# Reading a helical binder against a DUF6894 family protein, edit by edit

Let's begin with the two partners. The target is a DUF6894 family protein from Sphingomonas, and the binder is a small protein of three helices.

Target sequence: MAIFFTHIMTANGLIADPEGQHFPTLEDACAATEVSARHLVADAIRNGENRVTLEFQIEDKFGVRLAILPVDAKITGGNCIPTK

Starting design: MREREREREEREREREEGRQQIIMAQIQIILAFYNLLEMIRHSDDDDDDEQEFIRRRADRLEKRLDKAEKFPELREFVEEERRLLERIKRKISR

Structure prediction before any mutation:
Amino acid sequence: MAIFFTHIMTANGLIADPEGQHFPTLEDACAATEVSARHLVADAIRNGENRVTLEFQIEDKFGVRLAILPVDAKITGGNCIPTK
Amino acid sequence: MREREREREEREREREEGRQQIIMAQIQIILAFYNLLEMIRHSDDDDDDEQEFIRRRADRLEKRLDKAEKFPELREFVEEERRLLERIKRKISR
């Protein structure tokens, strides 16, 4: 078990994780972060955004960067194409 | 004036900080839920200490949901996660 801080870099700045959470390994922290990324993307799209660009940054308790998860997601073909 | 412009900038900063708090609260719940499910998947039903640790983590997650309920933007999310957590707690309490 180790503590990991999962910060989120967005176009509007860094959203810092003030608390951190314990995971058995970095691999587990990364997997949980992947689930969180899908949730954020889904919420943003549901709220009318056509593209989401952000980066999760996983750090240890000393602020050392251990992993990143870059996210760049979009809705393709957001408009109907009438056919004859 | 400059005073009205300063007030507008303050309100915008406050709205952005509020949005950021909501995002982080949601992420912390998702991360904690993932952890709980992984602990349960890998747990030994006959290990009383491990089962008590899992129950304490589930209670802690419920408190996170209680706090997040203050944000109207998270109401639907919290309701869904609370329903899942209640089902999980029934299974682990026998």

Helix 1 of the binder does most of the touching. Near its middle, I27 packs on the target's S36, L40 and F56, while L31 packs on T6, F23 and A32. One flank holds I23 and M24, which meet target residues I15, L40, I8 and D17. Toward the far end, I30 and Y34 lie against the target helix that carries A32, V35, S36 and H39. Helix 2 offers R64, which forms a salt bridge with the target's E19, and helix 3 offers F77, which packs on H39.

The target's site is mixed: greasy patches around I8, I15 and F56, with acids at D17, E19, D28 and D43. Keep in mind that every structure and every binding result here is calculated, and none has been measured at the bench.

At each step we change the working design, compare the two, and keep the change only if it is predicted to improve binding. Try guessing before you read on.

## Step 1: I27H

We start mid-helix 1, swapping a greasy isoleucine for a polar, aromatic histidine. If we introduce I27H, what we will see, by prediction, is tighter binding.

I27 packs on target residues S36, L40 and F56. H27 still packs on F56, adds I8, and forms hydrogen bonds to T6 and S36. It gives up L40, but the binder's Q26 now packs there. The likely reason for the gain is that histidine can serve the greasy and the polar neighbors at once. H27 joins the working design.

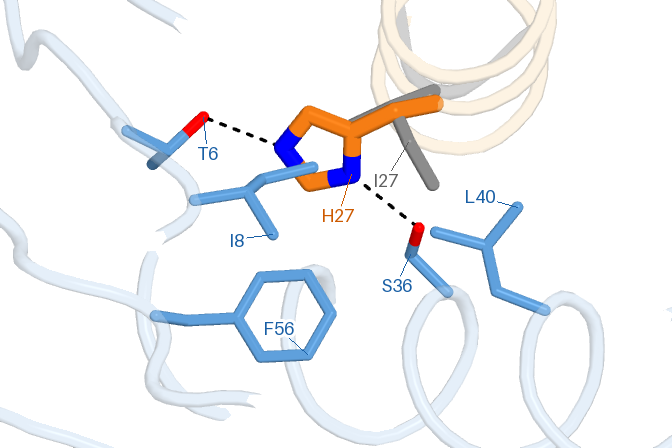
Close-up of I27H, with the old side chain in gray, the new one in orange and target residues T6, I8, S36, L40 and F56 in blue. Here and below, any dashes link polar atoms that lie close in one sampled model; the description keeps to bonds found in a majority of the models.

## Step 2: M24I + Y34W

Two edits on helix 1: a flexible methionine becomes a branched isoleucine, and a tyrosine becomes a larger tryptophan. Once M24I + Y34W is introduced, the binder becomes a much weaker binder in the model.

M24 packs on the target's I8, I15 and D17; I24 keeps I15 and D17 but loses I8. W34 touches the same A31, A32 and V35 as Y34 did. The binder's A32 also loses its backbone hydrogen bond to the target's Q21. The missing greasy contact with I8 may be part of the cost, though the two edits can't be separated. The working design keeps M24 and Y34.

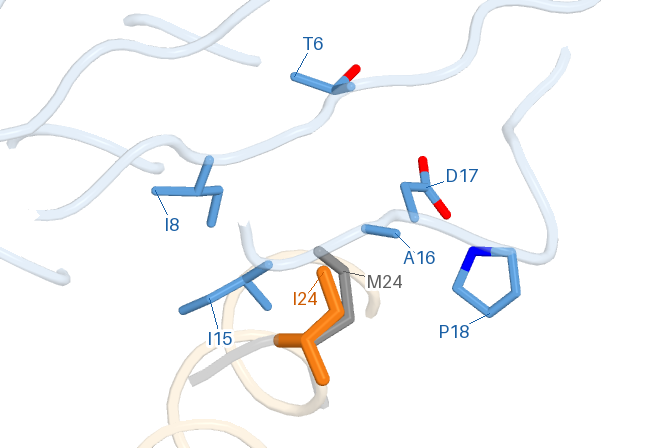
Close-up of M24I, with target residues T6, I8, I15, A16, D17 and P18.

## Step 3: Q20N + M24F + R64E

Now a shorter amide at 20, an aromatic ring at 24, and a reversed charge at 64 on helix 2. Predicted binding affinity following Q20N + M24F + R64E turns out much lower.

N20 still packs on the target's I15, as Q20 did. F24 keeps I15 and D17 and picks up P18, but again I8 is lost. At 64, a salt bridge with E19 is replaced by a glutamate sitting close to that same acid. Like charges repel, so this is a plausible source of trouble, but three edits came together and none can be blamed alone. All three are dropped.

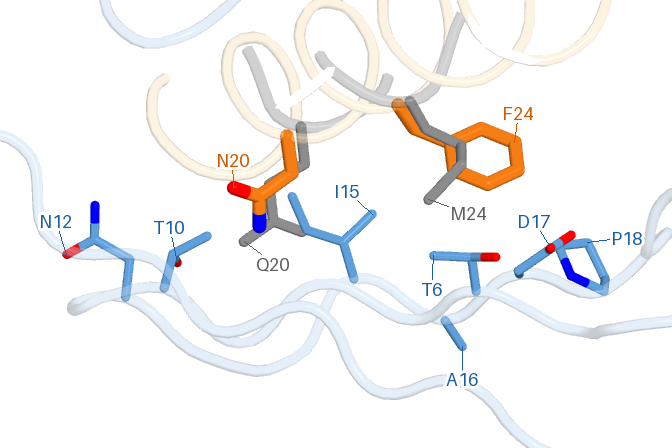
Close-up of M24F and Q20N, with target residues T6, T10, N12, I15, A16, D17 and P18.

## Step 4: H27Y

Back to position 27, this time with a single edit to a bulkier aromatic. If we introduce H27Y, what we will see is far looser binding, at least as computed.

This one is instructive, because Y27 looks busy. It packs on the target's T6, I8, S36 and F56 and hydrogen-bonds to T33. What it gives up are histidine's hydrogen bonds to T6 and S36, and nearby I30 loses its packing on V35. Tyrosine's extra size may disturb the fit, but the contact list alone doesn't account for so large a drop. H27 stays.

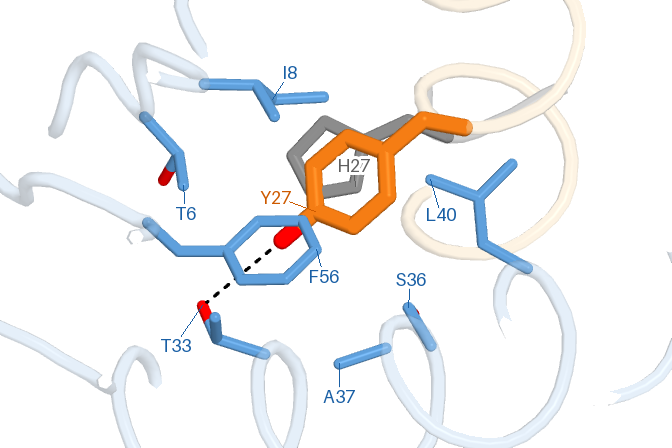
Close-up of H27Y, with target residues T6, I8, T33, S36, A37, L40 and F56.

## Step 5: Q28K + L31T

Here a neutral glutamine becomes a positively charged lysine, and one turn along, a greasy leucine becomes a small, polar threonine. Once Q28K + L31T is introduced, the binder becomes a tighter binder, the model predicts.

Q28 hydrogen-bonds to the target's D17 and Q21. K28 forms a salt bridge with D17 and hydrogen-bonds to the backbone of G20. L31 packs on T6, F23 and A32; T31 keeps only A32 and adds a hydrogen bond to Q21. Two backbone hydrogen bonds to Q21, from binder positions 28 and 32, disappear. The opposite charges of K28 and D17 probably help, but the pair of edits shares the credit. Both enter the working design.

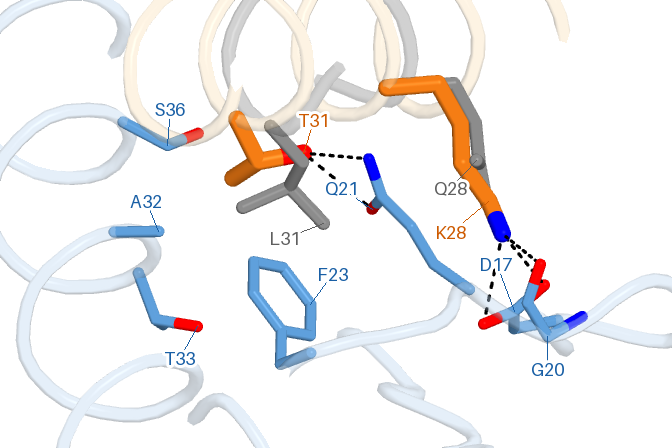
Close-up of L31T and Q28K, with target residues D17, G20, Q21, F23, A32, T33 and S36.

## Step 6: I23L + Y34F

These are two gentle edits: one greasy side chain for another of equal size, and a tyrosine that loses its hydroxyl. Predicted binding affinity following I23L + Y34F turns out essentially unchanged.

The contacts agree. L23 packs on the target's I15 and L40, just as I23 does. F34 packs on A31, A32 and V35, just as Y34 does. Tyrosine's hydroxyl makes no listed hydrogen bond to the target, so its removal probably costs little. With no clear gain, the working design is left alone.

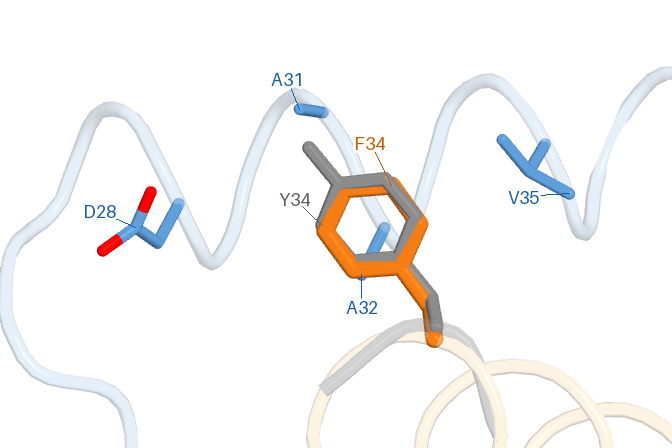
Close-up of Y34F, with target residues D28, A31, A32 and V35.

## Step 7: Q26R + R64Q

One positive charge arrives on helix 1 as another leaves helix 2. If we introduce Q26R + R64Q, what we will see is roughly steady binding, according to the prediction.

Q26 packs on the target's L40. R26 keeps that and adds a salt bridge with D43. Meanwhile Q64 loses the salt bridge with E19 and finds no lasting partner on the target. One charge pair is traded for another, which may be why the result is level, though neither effect is measured separately. Neither edit is kept.

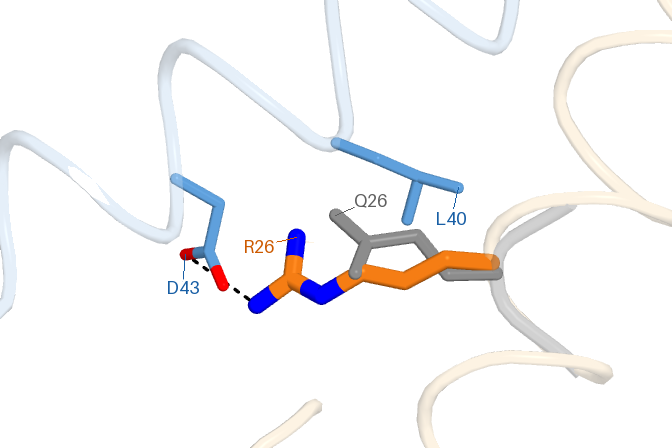
Close-up of Q26R, with target residues L40 and D43.

## Step 8: H27Q + K28M + T31V

Three edits now fall on the heart of helix 1. Once H27Q + K28M + T31V is introduced, the binder becomes a far weaker binder by computation.

Q27 still packs on the target's I8 and F56 and still hydrogen-bonds to S36, with a new hydrogen bond to the backbone of T6, but its packing on T33 goes. M28 loses both the salt bridge with D17 and the hydrogen bond to G20's backbone, settling on P18 and E19 instead. V31 gains packing on Q21 and F23 but cannot make threonine's side-chain hydrogen bond to Q21. The lost charge pairing is a reasonable suspect, not a proven one. The working design keeps H27, K28 and T31.

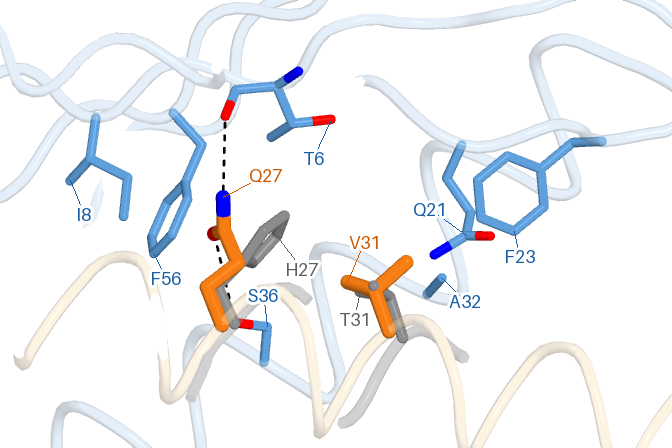
Close-up of H27Q and T31V, with target residues T6, I8, Q21, F23, A32, S36 and F56.

## Step 9: E16L + M24Y + Q26Y

This step puts a greasy leucine near the start of the interface and tyrosines at 24 and 26. Predicted binding affinity following E16L + M24Y + Q26Y turns out lower.

L16 packs on the target's N12, as E16 does. Y26 gains plenty: packing on H39 and D43 beside L40, plus a hydrogen bond to D43. Y24 hydrogen-bonds to D17 and reaches P18, yet loses I8. That loss may outweigh the gains, although the bundle hides which edit matters. None is carried forward.

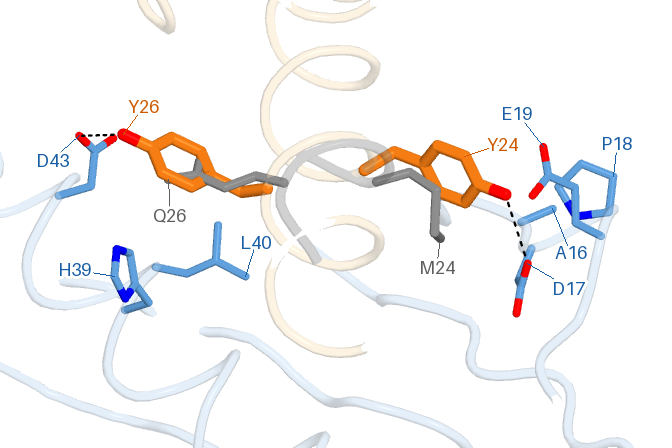
Close-up of M24Y and Q26Y, with target residues A16, D17, P18, E19, H39, L40 and D43.

## Step 10: I30V + Y34V + H42R

We move to the far half of helix 1, with two side chains trimmed to valine and a histidine turned into arginine. If we introduce I30V + Y34V + H42R, what we will see is tighter predicted binding.

V30 packs on the target's V35, S36 and H39, exactly as I30 does. V34 keeps A32 and V35 but lets go of A31. H42 has no steady partner, whereas R42 forms a salt bridge with D28. That new pairing of opposite charges is the clearest gain and a likely contributor, but the three edits are untested apart. All three join the working design.

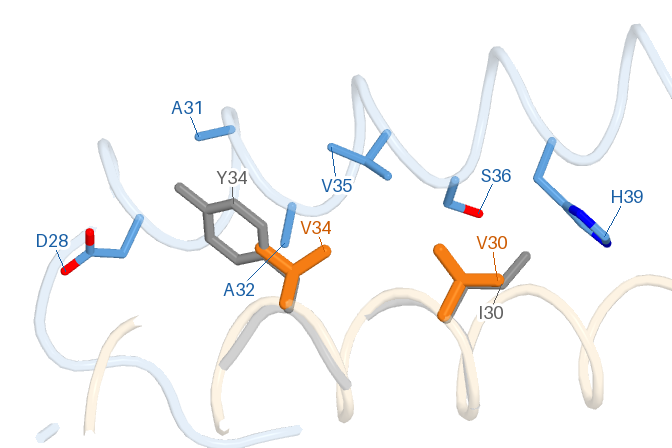
Close-up of I30V and Y34V, with target residues D28, A31, A32, V35, S36 and H39.

## Step 11: Q20E + I23Y + R42K

Here we have an acid at 20, a large aromatic at 23, and one positive side chain swapped for another at 42. Once Q20E + I23Y + R42K is introduced, the binder becomes, in the model, a much weaker binder.

E20 still packs on the target's I15, and Y23 still packs on I15 and L40. The visible loss is at 42, where K42 keeps the charge but not the salt bridge with D28. That may contribute, but it hardly explains the whole fall, and the other two edits remain possible causes. The working design stands.

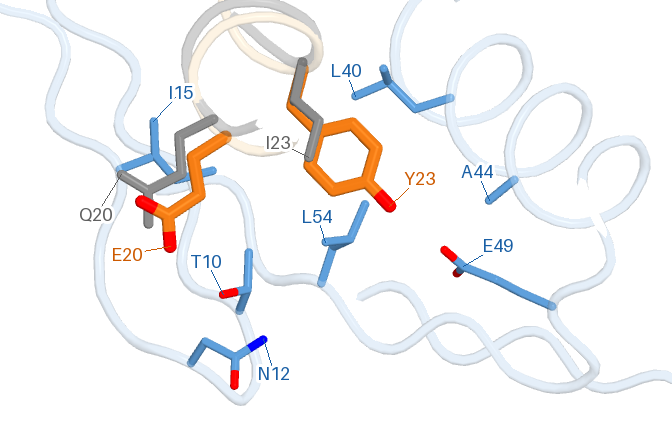
Close-up of I23Y and Q20E, with target residues T10, N12, I15, L40, A44, E49 and L54.

## Step 12: E16F + M24E + R57K

Next come an aromatic at 16, an acid at 24, and a like-for-like charge on helix 2. Predicted binding affinity following E16F + M24E + R57K turns out much lower.

F16 packs on the target's N12, as E16 does. R57 makes only slight contact with M1 and H22, and K57 makes none that lasts. E24 holds on to I15 but loses both I8 and D17. Farther off, Q26 and F77 lose their contacts with H39. A charged side chain is probably a poor stand-in for methionine beside I8, though the bundle leaves room for doubt. All three edits are set aside.

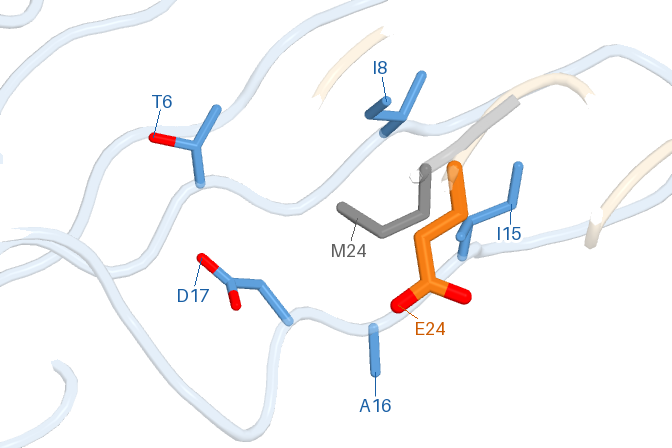
Close-up of M24E, with target residues T6, I8, I15, A16 and D17.

## Step 13: L37Q + E69A

Now two positions away from the target, one on helix 1 and one on helix 2. If we introduce L37Q + E69A, what we will see is about the same binding, as far as the model can tell.

Neither L37 nor E69 has a steady contact with the target, and neither do Q37 and A69. With no interface contact to change, a level result is unsurprising. The working design keeps its original residues.

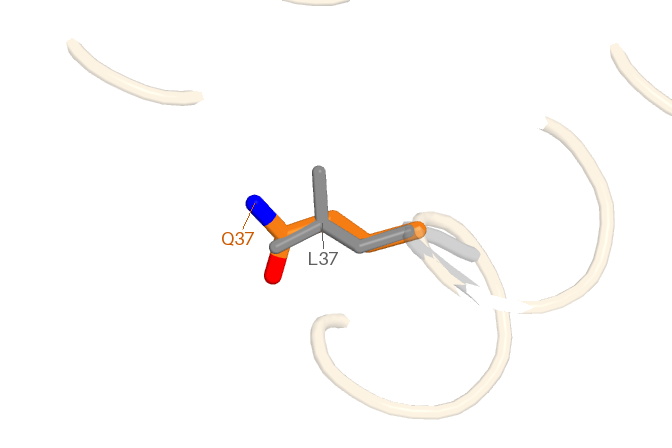
Close-up of L37Q, where no target residue is close enough to be drawn.

## Step 14: E16K + T31L + F77Q

This step reverses a charge at 16, returns leucine to 31, and replaces helix 3's phenylalanine with a polar glutamine. Once E16K + T31L + F77Q is introduced, the binder becomes a weaker binder, the prediction says.

K16 trades packing on the target's N12 for a hydrogen bond to its backbone. L31 regains F23 but loses the hydrogen bond to Q21. Q77 gives up packing on H39 for a faint touch on D43, and Q26 swaps its contacts with H39 for a hydrogen bond to D43. The lost aromatic packing on H39 may matter, but so may the change at 31. The edits are not kept.

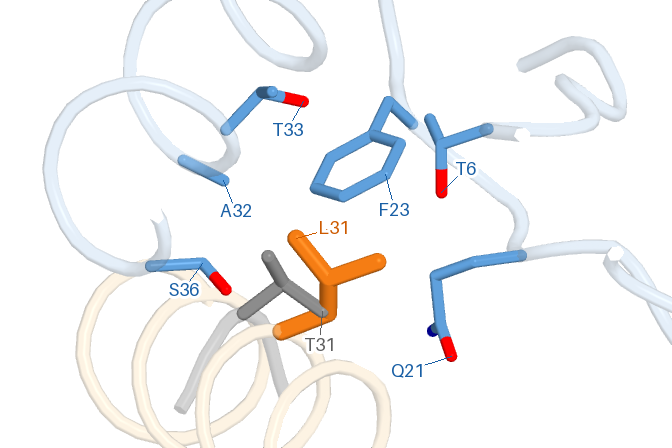
Close-up of T31L, with target residues T6, Q21, F23, A32, T33 and S36.

## Step 15: E16I

Position 16 now gets a test of its own, acid to greasy. Predicted binding affinity following E16I turns out about the same.

E16 packs on the target's N12, while I16 only grazes it. So a weakened contact here shows no clear price, which suggests that N12 adds little through this position. E16 remains in the working design.

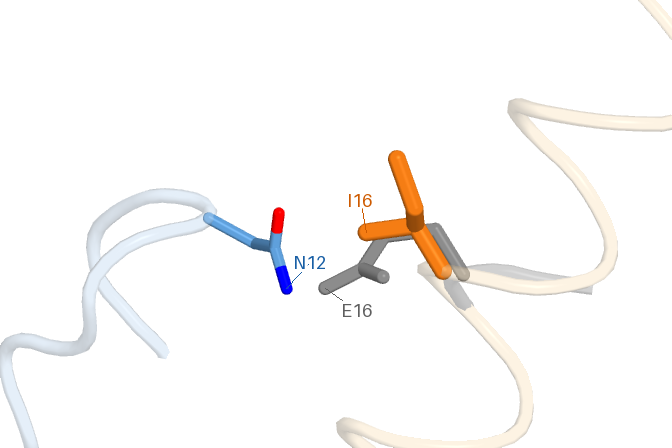
Close-up of E16I, with target residue N12.

## Step 16: F53M

Another single edit, on helix 2, takes an aromatic ring to a flexible methionine. If we introduce F53M, what we will see is nearly unchanged binding in the computed comparison.

F53 packs on the target's M1, and M53 has no steady contact at all. The contact vanishes without a clear penalty, so it is probably a minor one. F53 stays in place.

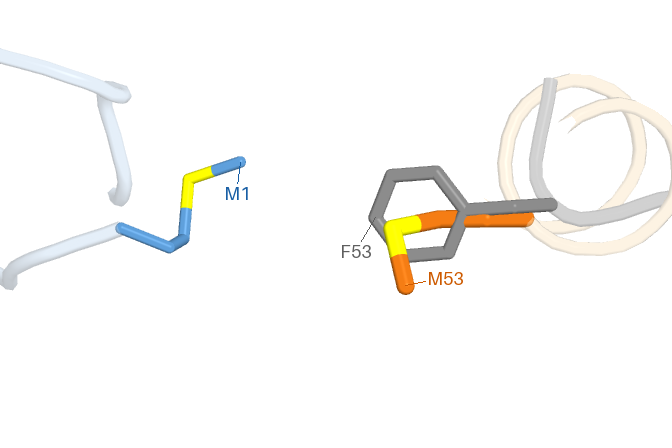
Close-up of F53M, with target residue M1.

## Step 17: R8P + E16I

Isoleucine returns at 16, joined by a proline near the start of helix 1. Once R8P + E16I is introduced, the binder becomes neither a clearly tighter nor a clearly weaker binder, by prediction.

Position 8 has no steady target contact before or after. I16 packs on the target's N12 this time, as E16 does. Proline often disrupts helices, but any such effect here is too small to show, perhaps because position 8 lies away from the interface. The working design is unchanged.

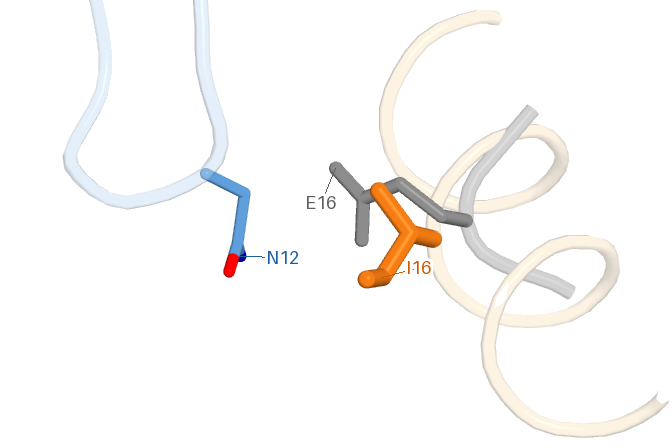
Close-up of E16I, with target residue N12.

## The final design

The overall best is the working design from step 10. It carries I27H, Q28K, I30V, L31T, Y34V and H42R, and it is predicted to bind far more tightly than the starting design.

Final design: MREREREREEREREREEGRQQIIMAQHKIVTAFVNLLEMIRRSDDDDDDEQEFIRRRADRLEKRLDKAEKFPELREFVEEERRLLERIKRKISR

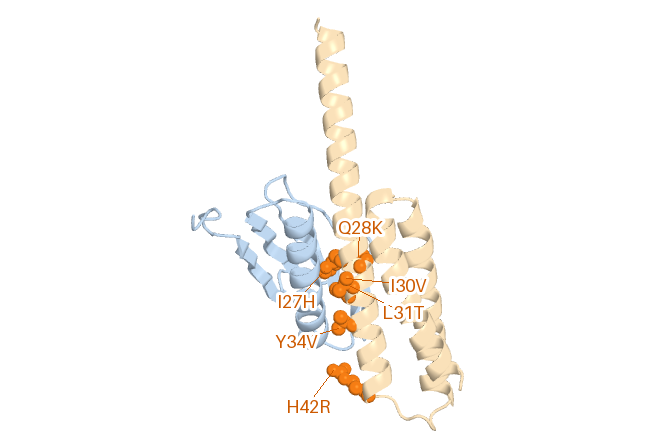
The whole final complex, with the target in pale blue, the binder in pale orange and the side chains that differ from the start shown as orange spheres.

## What this target wants from a binder

The predictions favor a helix laid across the site, with most of the work done between positions 20 and 42.

At 27, they favor a side chain that can pack on I8 and F56 while hydrogen-bonding to its polar neighbors. Histidine beats isoleucine and tyrosine in single-edit comparisons; glutamine fares badly only as part of a bundle.

At 24, keep methionine. Isoleucine, phenylalanine, tyrosine and glutamate all lose the contact with I8, and all appear in weaker designs, though always with other edits.

Near the target's acids, favor positive charge: lysine at 28 for D17, and arginine at 42 for D28. Both arrive in improved bundles, and the bundles that remove their salt bridges do worse. Arginine at 64 pairs with E19, but it can be replaced without clear loss when arginine at 26 pairs with D43. An acid at 64 is best avoided.

At 31, small, polar threonine looks better than leucine or valine, again on bundled evidence. At 30 and 34, valine suffices, and at 23, isoleucine and leucine look interchangeable. Larger aromatics at 23 and 34 appear in losing bundles, so treat them with caution.

Finally, spend little effort at 16 or 53, where single edits weaken a contact without clear cost. And don't just count contacts: tyrosine at 27 makes plenty, and is still predicted to bind far more weakly.